Target, 50S ribosomal protein L17 from Candidatus Berkelbacteria: MYRVVRALSDFQQTELRSQLTSLVLYEAVTTTSAKARNLVPFSNRFFNTIRNKDLGAKKVAHSTLLDKKAIAKVFEEILPRYKDSETTFVRSLKVANRKGDNAPQTMVALIAPLKVESPKAVEAKEAAKPKAAKPSKKTS

Starting minibinder, 70 residues: ESYFERFMRLYERFMREDDKRERRRLFMRMVRIYLGYLEDNPRYYFENPEFRRFPQAFSRMWVTYERRAQ

Here is the predicted structure of the unmutated complex.
Amino acid sequence: MYRVVRALSDFQQTELRSQLTSLVLYEAVTTTSAKARNLVPFSNRFFNTIRNKDLGAKKVAHSTLLDKKAIAKVFEEILPRYKDSETTFVRSLKVANRKGDNAPQTMVALIAPLKVESPKAVEAKEAAKPKAAKPSKKTS
Amino acid sequence: ESYFERFMRLYERFMREDDKRERRRLFMRMVRIYLGYLEDNPRYYFENPEFRRFPQAFSRMWVTYERRAQ
């Protein structure tokens, strides 16, 4: 895999951490399309780094996320939605340009695979255990 | 009428829709509703756990759209 991460300024790195924190809390954020190009790989790398939920993962989450509620949410709610085979956590979609400067905007969202056996809204106390999921992606 | 209520009305139509063009149209409308909610309520999720259902519904809608896309 060839993805080259450009060196980012301290400001850009802090901004990515803030955007990732918002992505965890709201499960979607809107940013300029240029910033989304950095946010998507940063977010996927972060989620894959911490998915083991070990002590090292918790240290990475604490050093990366800017909000304690986001740290709790990622381990308790977000990571259980994904099977071990799933390495892509986020999706992006170009949306309407920003007013004022007409900057191109992209939504970056946390999207979990569709669960076959979950046609109802999840109210169940089974929230402590993630449900098994079938592969959601189909070839066209 | 709340953002979630508007979203869920379209969600029911979206789930029944068999035409690919109409599914895409409903998908984009539902995305715009969700974005409007996020813009108007950036901190509301922390204070009202009832709105956790909105991201889950949004995620299910998106995955369904991807699964049915060509």

The site centers on target strands carrying Ala28, Arg91, Leu93 and Met107, flanked by Tyr26 in a helix and a loop from Ile111 to Leu114. The binder meets it with its second and third helices and the loop between them. All structures and binding effects here come from computation, not experiment.

## Candidate 1: F27Y and R67F

Binder Phe27, in helix 2, grazes target Leu93, while Arg67, in helix 3, lies against target Leu114. Changing them to tyrosine and phenylalanine is strongly disfavored by the calculation. No reliable pose emerges, and either the added hydroxyl or the lost charge could be responsible.

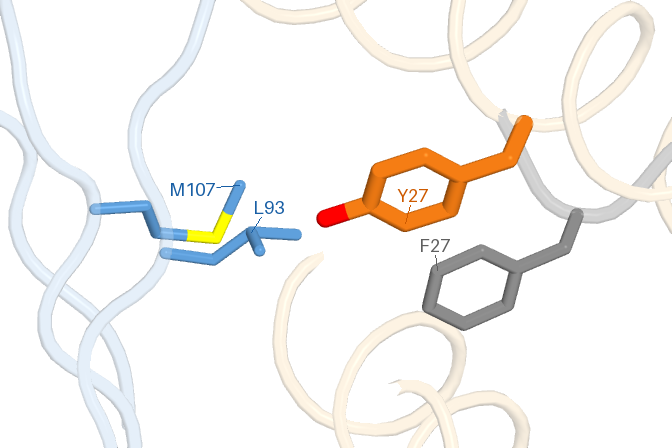
F27Y near target Leu93 and Met107, with the old side chain gray, the new one orange and target residues blue. Throughout, dashed lines are the polar contacts of just the one model drawn; the text counts only contacts that most of the models share.

## Candidate 2: M28L

Leucine replaces binder Met28, which rests on target Leu93 from helix 2. Computed binding goes down, and the binder's placement becomes uncertain. Both residues are hydrophobic, so branched leucine may simply fit less well than flexible methionine.

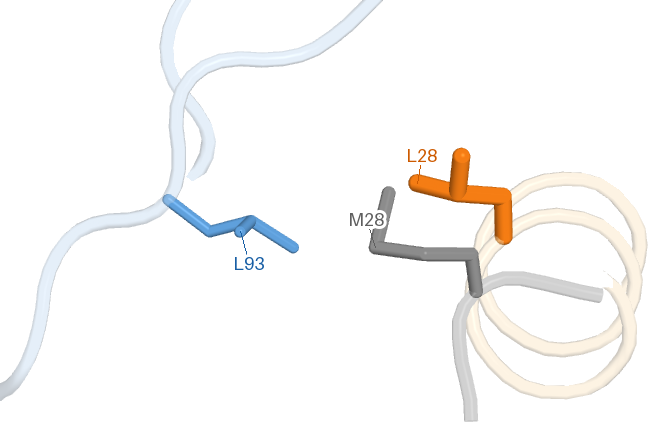
M28L beside target Leu93.

## Candidate 3: W62I and V63F

In helix 3, binder Trp62 spans target Arg91, Leu93, Met107 and Ile111, and Val63 touches target Pro113 and Leu114. With isoleucine and phenylalanine in their places, the predicted effect is negative and the pose doubtful. Losing the broad indole ring is a plausible cause, as is crowding at 63.

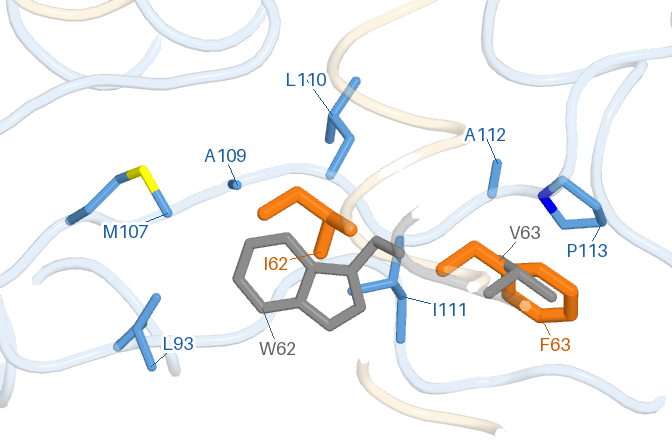
W62I and V63F near target Leu93, Met107, Ile111 and Pro113.

## Candidate 4: Y34I and V63W

Binder Tyr34, in helix 2, hydrogen-bonds to the backbone of target Tyr26 and contacts target Ala28. It becomes isoleucine, while Val63, against the target loop, becomes tryptophan. The modelled interaction gets much weaker, with no dependable pose. Isoleucine's side chain cannot hydrogen-bond, and tryptophan may be too large.

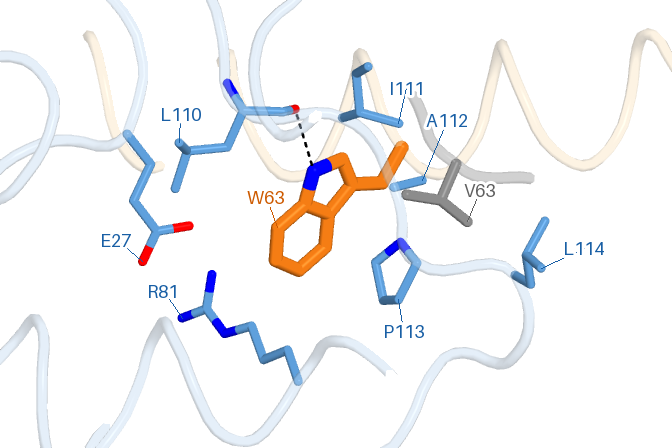
V63W near target Ile111, Ala112, Pro113 and Leu114.

## Candidate 5: L35Q and T64M

Glutamine replaces binder Leu35, which sits on target Val95 and Met107. Methionine replaces Thr64, which only brushes target Leu114. The pair is computed to be favorable and becomes the current lead.

Gln35 keeps the Met107 contact, Met64 settles against Leu114, and binder Trp62 trades target Met107 for Ser92. Methionine's longer hydrophobic reach may help, though neither change is tested alone.

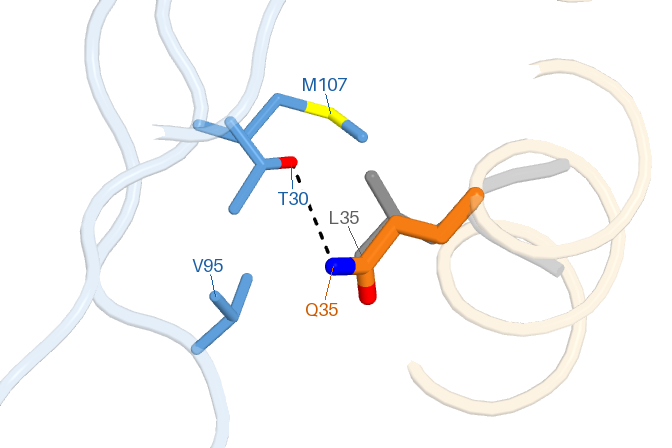
L35Q near target Thr30, Val95 and Met107.

## Candidate 6: Q35V

Binder Gln35, in helix 2 against target Met107, now becomes valine. Computed binding stays about level, so glutamine remains. Valine touches Met107 too, while gains and losses elsewhere appear to cancel. The amide seems dispensable here.

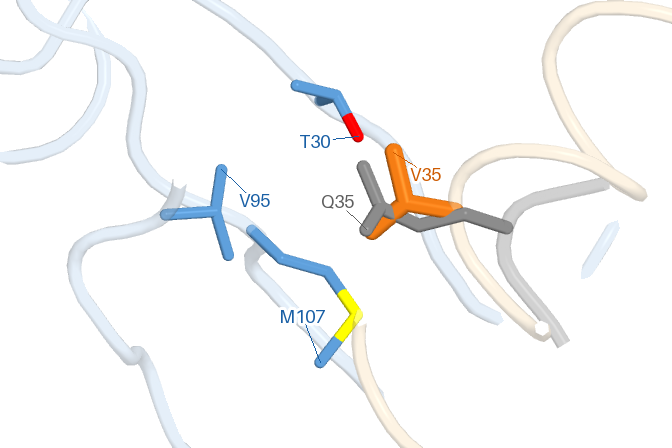
Q35V near target Thr30, Val95 and Met107.

## Candidate 7: Y45F and F58Y

Binder Tyr45, in the loop, contacts target Leu25 and Lys73, and Phe58, in helix 3, contacts target Met107. One loses a hydroxyl and the other gains one. The predicted effect is strongly negative, and the docking is unresolved. Burying a polar group beside Met107 could be costly, but Tyr45's hydroxyl may also matter.

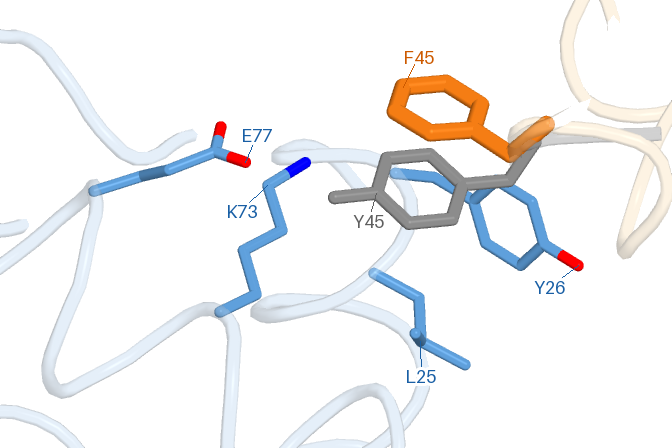
Y45F laid onto the current lead's pose, near target Leu25, Tyr26, Lys73 and Glu77.

## Candidate 8: Y34R

Arginine replaces binder Tyr34, which still bonds to the target Tyr26 backbone and leans on target Ala28. Computed binding goes down sharply, leaving no trustworthy pose. In this setting, a flexible, charged chain apparently cannot stand in for the ring.

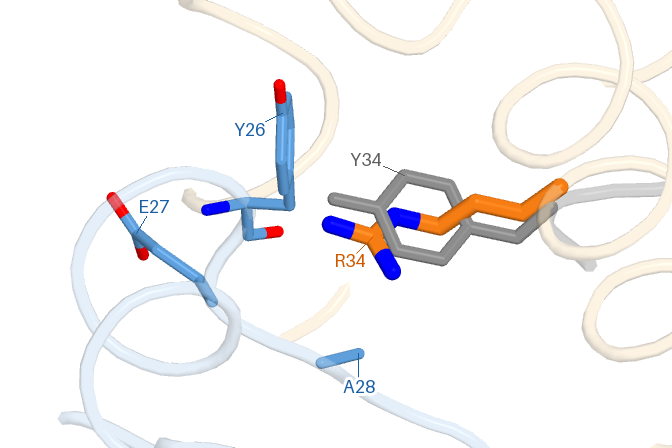
Y34R laid onto the current lead's pose, near target Tyr26, Glu27 and Ala28.

## Candidate 9: Y34R and N41P

The same change at binder Tyr34 is paired with proline at Asn41, a loop residue without lasting target contact. The combination is favored by the calculation and becomes the current lead.

Arg34 keeps the backbone hydrogen bond to target Tyr26 and reaches target Met107. Binder Tyr45 and Arg60 gain hydrogen bonds to target Tyr26 and the Val116 backbone, respectively. Pro41 makes no persistent contact, yet it alone distinguishes this candidate from the previous one. It may shape the loop so that arginine fits.

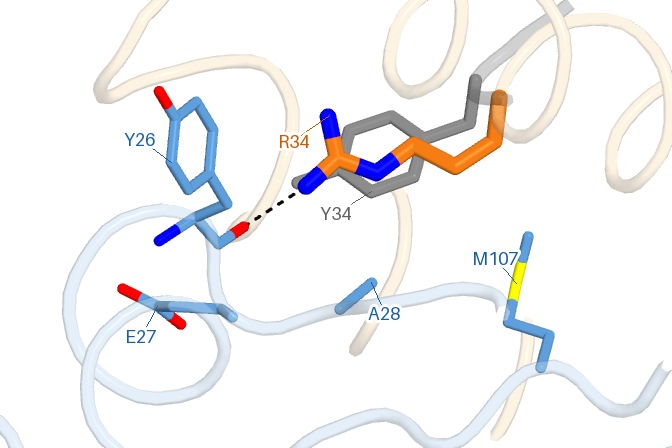
Y34R near target Tyr26, Glu27, Ala28 and Met107.

## Candidate 10: R60K

Lysine replaces binder Arg60, which touches target Leu114 and Ser118 from helix 3 and bonds to the target Val116 backbone. The predicted effect is neutral, and arginine stays. Lysine retains only the Leu114 contact, suggesting that the hydrogen bond contributes little.

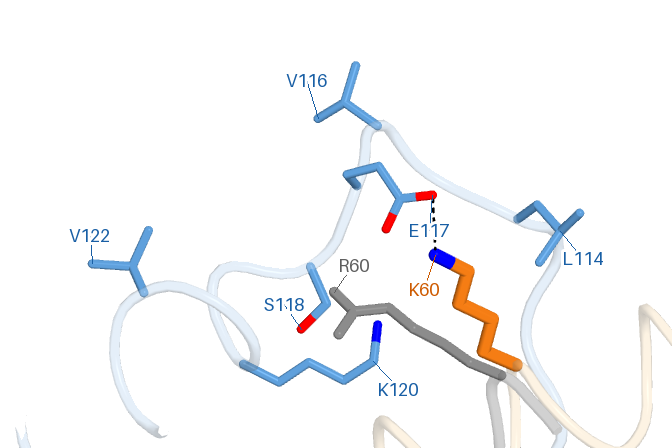
R60K near target Leu114, Val116 and Ser118.

## Candidate 11: V31Y and S59L

Binder Val31, in helix 2, nestles against target Leu93 and Met107. Ser59, in helix 3, touches target Ile111 and bonds to the target Ala112 backbone. Enlarging them to tyrosine and leucine is computed to be highly unfavorable, and no clear pose remains. Either could crowd the interface, and leucine also lacks serine's hydroxyl.

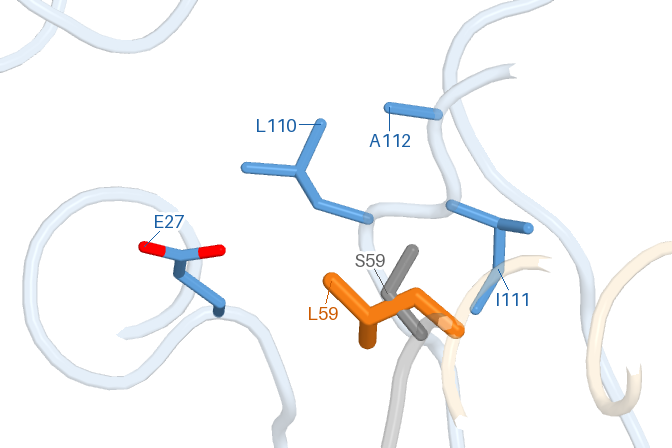
S59L laid onto the current lead's pose, near target Glu27, Ile111 and Ala112.

## Candidate 12: V31P and V63G

Proline replaces binder Val31, over target Leu93 and Met107, and glycine replaces Val63, beside target Leu114. The modelled interaction gets far weaker and the placement unreliable. Both new residues tend to destabilize helices, which may disturb the binding face.

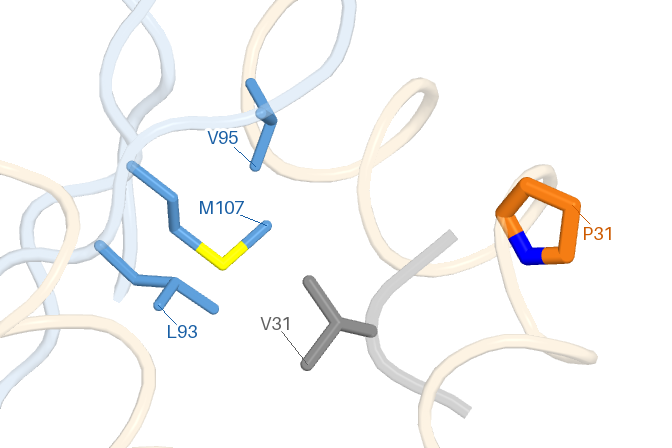
V31P laid onto the current lead's pose, near target Leu93, Val95 and Met107.

## Candidate 13: F27Q and V63L

Binder Phe27, now resting on target Leu93, becomes glutamine, and Val63, on target Leu114, becomes leucine. The calculation heavily disfavors the pair and finds no convincing pose. A polar amide is probably a poor partner for Leu93, though leucine's different shape may contribute.

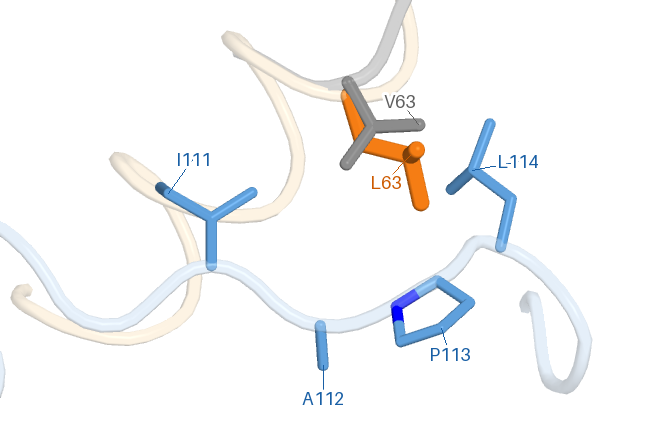
V63L laid onto the current lead's pose, near target Ile111, Pro113 and Leu114.

## Candidate 14: F46P

Binder Phe46, in the loop, has no persistent target contact in the current lead and becomes proline. Computed binding goes up substantially, making this the current lead.

Pro46 merely grazes target Lys69. Elsewhere, binder Leu38 gains target Met107, Tyr44 gains target Leu25, and Pro42's backbone bonds to target Tyr26. Binder Met28 loses target Leu93, Val31 loses Met107, and Tyr45 loses its hydrogen bond. The benefit is probably indirect, with proline holding the loop in a shape that suits the target helix.

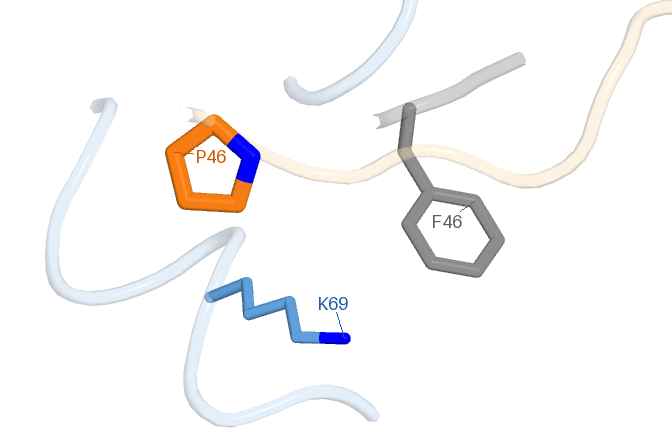
F46P near target Lys69, with the old binder laid onto the new pose.

## Candidate 15: P42A and F58S

Alanine replaces binder Pro42, whose backbone bonds to target Tyr26, and serine replaces Phe58, on target Met107. The predicted effect is markedly negative, with the pose left in doubt. A looser loop, a lost hydrophobic contact or both could explain it.

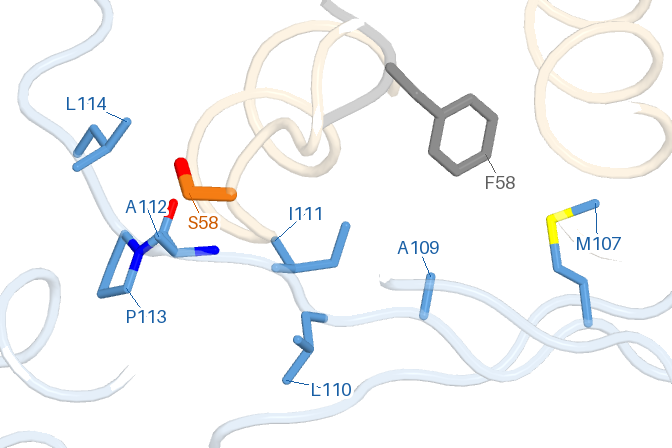
F58S laid onto the current lead's pose, near target Met107, Ala109 and Ile111.

## Candidate 16: F27Y and Y37L

In helix 2, binder Phe27, against target Leu93, becomes tyrosine, and Tyr37, which skims target Tyr26, becomes leucine. Computed binding falls steeply, and no pose is credible. Position 27 may dislike polar groups, but it is never changed alone.

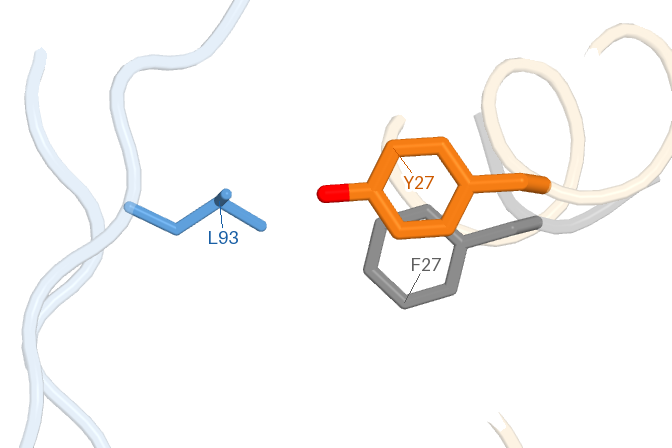
F27Y laid onto the current lead's pose, beside target Leu93.

## Candidate 17: R43Y

Tyrosine replaces binder Arg43, a loop residue in faint contact with target Tyr26. The modelled interaction is essentially unchanged, so arginine stays. Tyr43 hydrogen-bonds to target Lys69 while binder Arg67 loses target Val116, possibly an even trade.

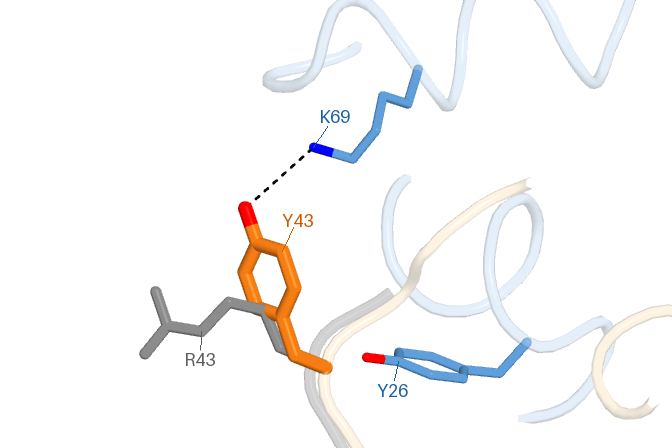
R43Y near target Tyr26 and Lys69.

## What the predictions favor

The best design overall is candidate 14, carrying Y34R, L35Q, N41P, F46P and T64M. Its modelled interface is confident, and its predicted binding is far better than the starting design's.

Final sequence: ESYFERFMRLYERFMREDDKRERRRLFMRMVRIRQGYLEDPPRYYPENPEFRRFPQAFSRMWVMYERRAQ

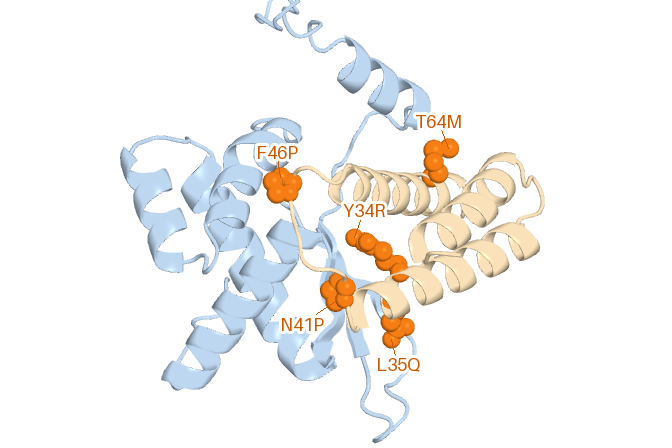
The final complex, with the target pale blue, the binder pale orange and side chains that differ from the start as orange spheres.

The predictions favor hydrophobic cover for target Leu93, Met107 and Ile111, supplied by binder Phe27, Val31, Leu38, Phe58 and Trp62. Charged partners flank it, with binder Glu66 pairing with target Arg91 and binder Arg52 with target Glu77. Long side chains at binder 64 and 67 reach target Val116.

Target Tyr26 is the other anchor, hydrogen-bonding with binder Arg34 and the backbones of Pro42 and Tyr44. Prolines at binder 41 and 46 are favored, probably for loop shape, and Arg34 is favored only with Pro41 present.

Binder positions 35, 43 and 60 tolerate the alternatives tried. The calculations argue against polar groups at 27 and 58, shrinking Trp62, replacing the valines at 31 and 63, and putting proline or glycine in the contacting helices, although these warnings all rest on paired changes.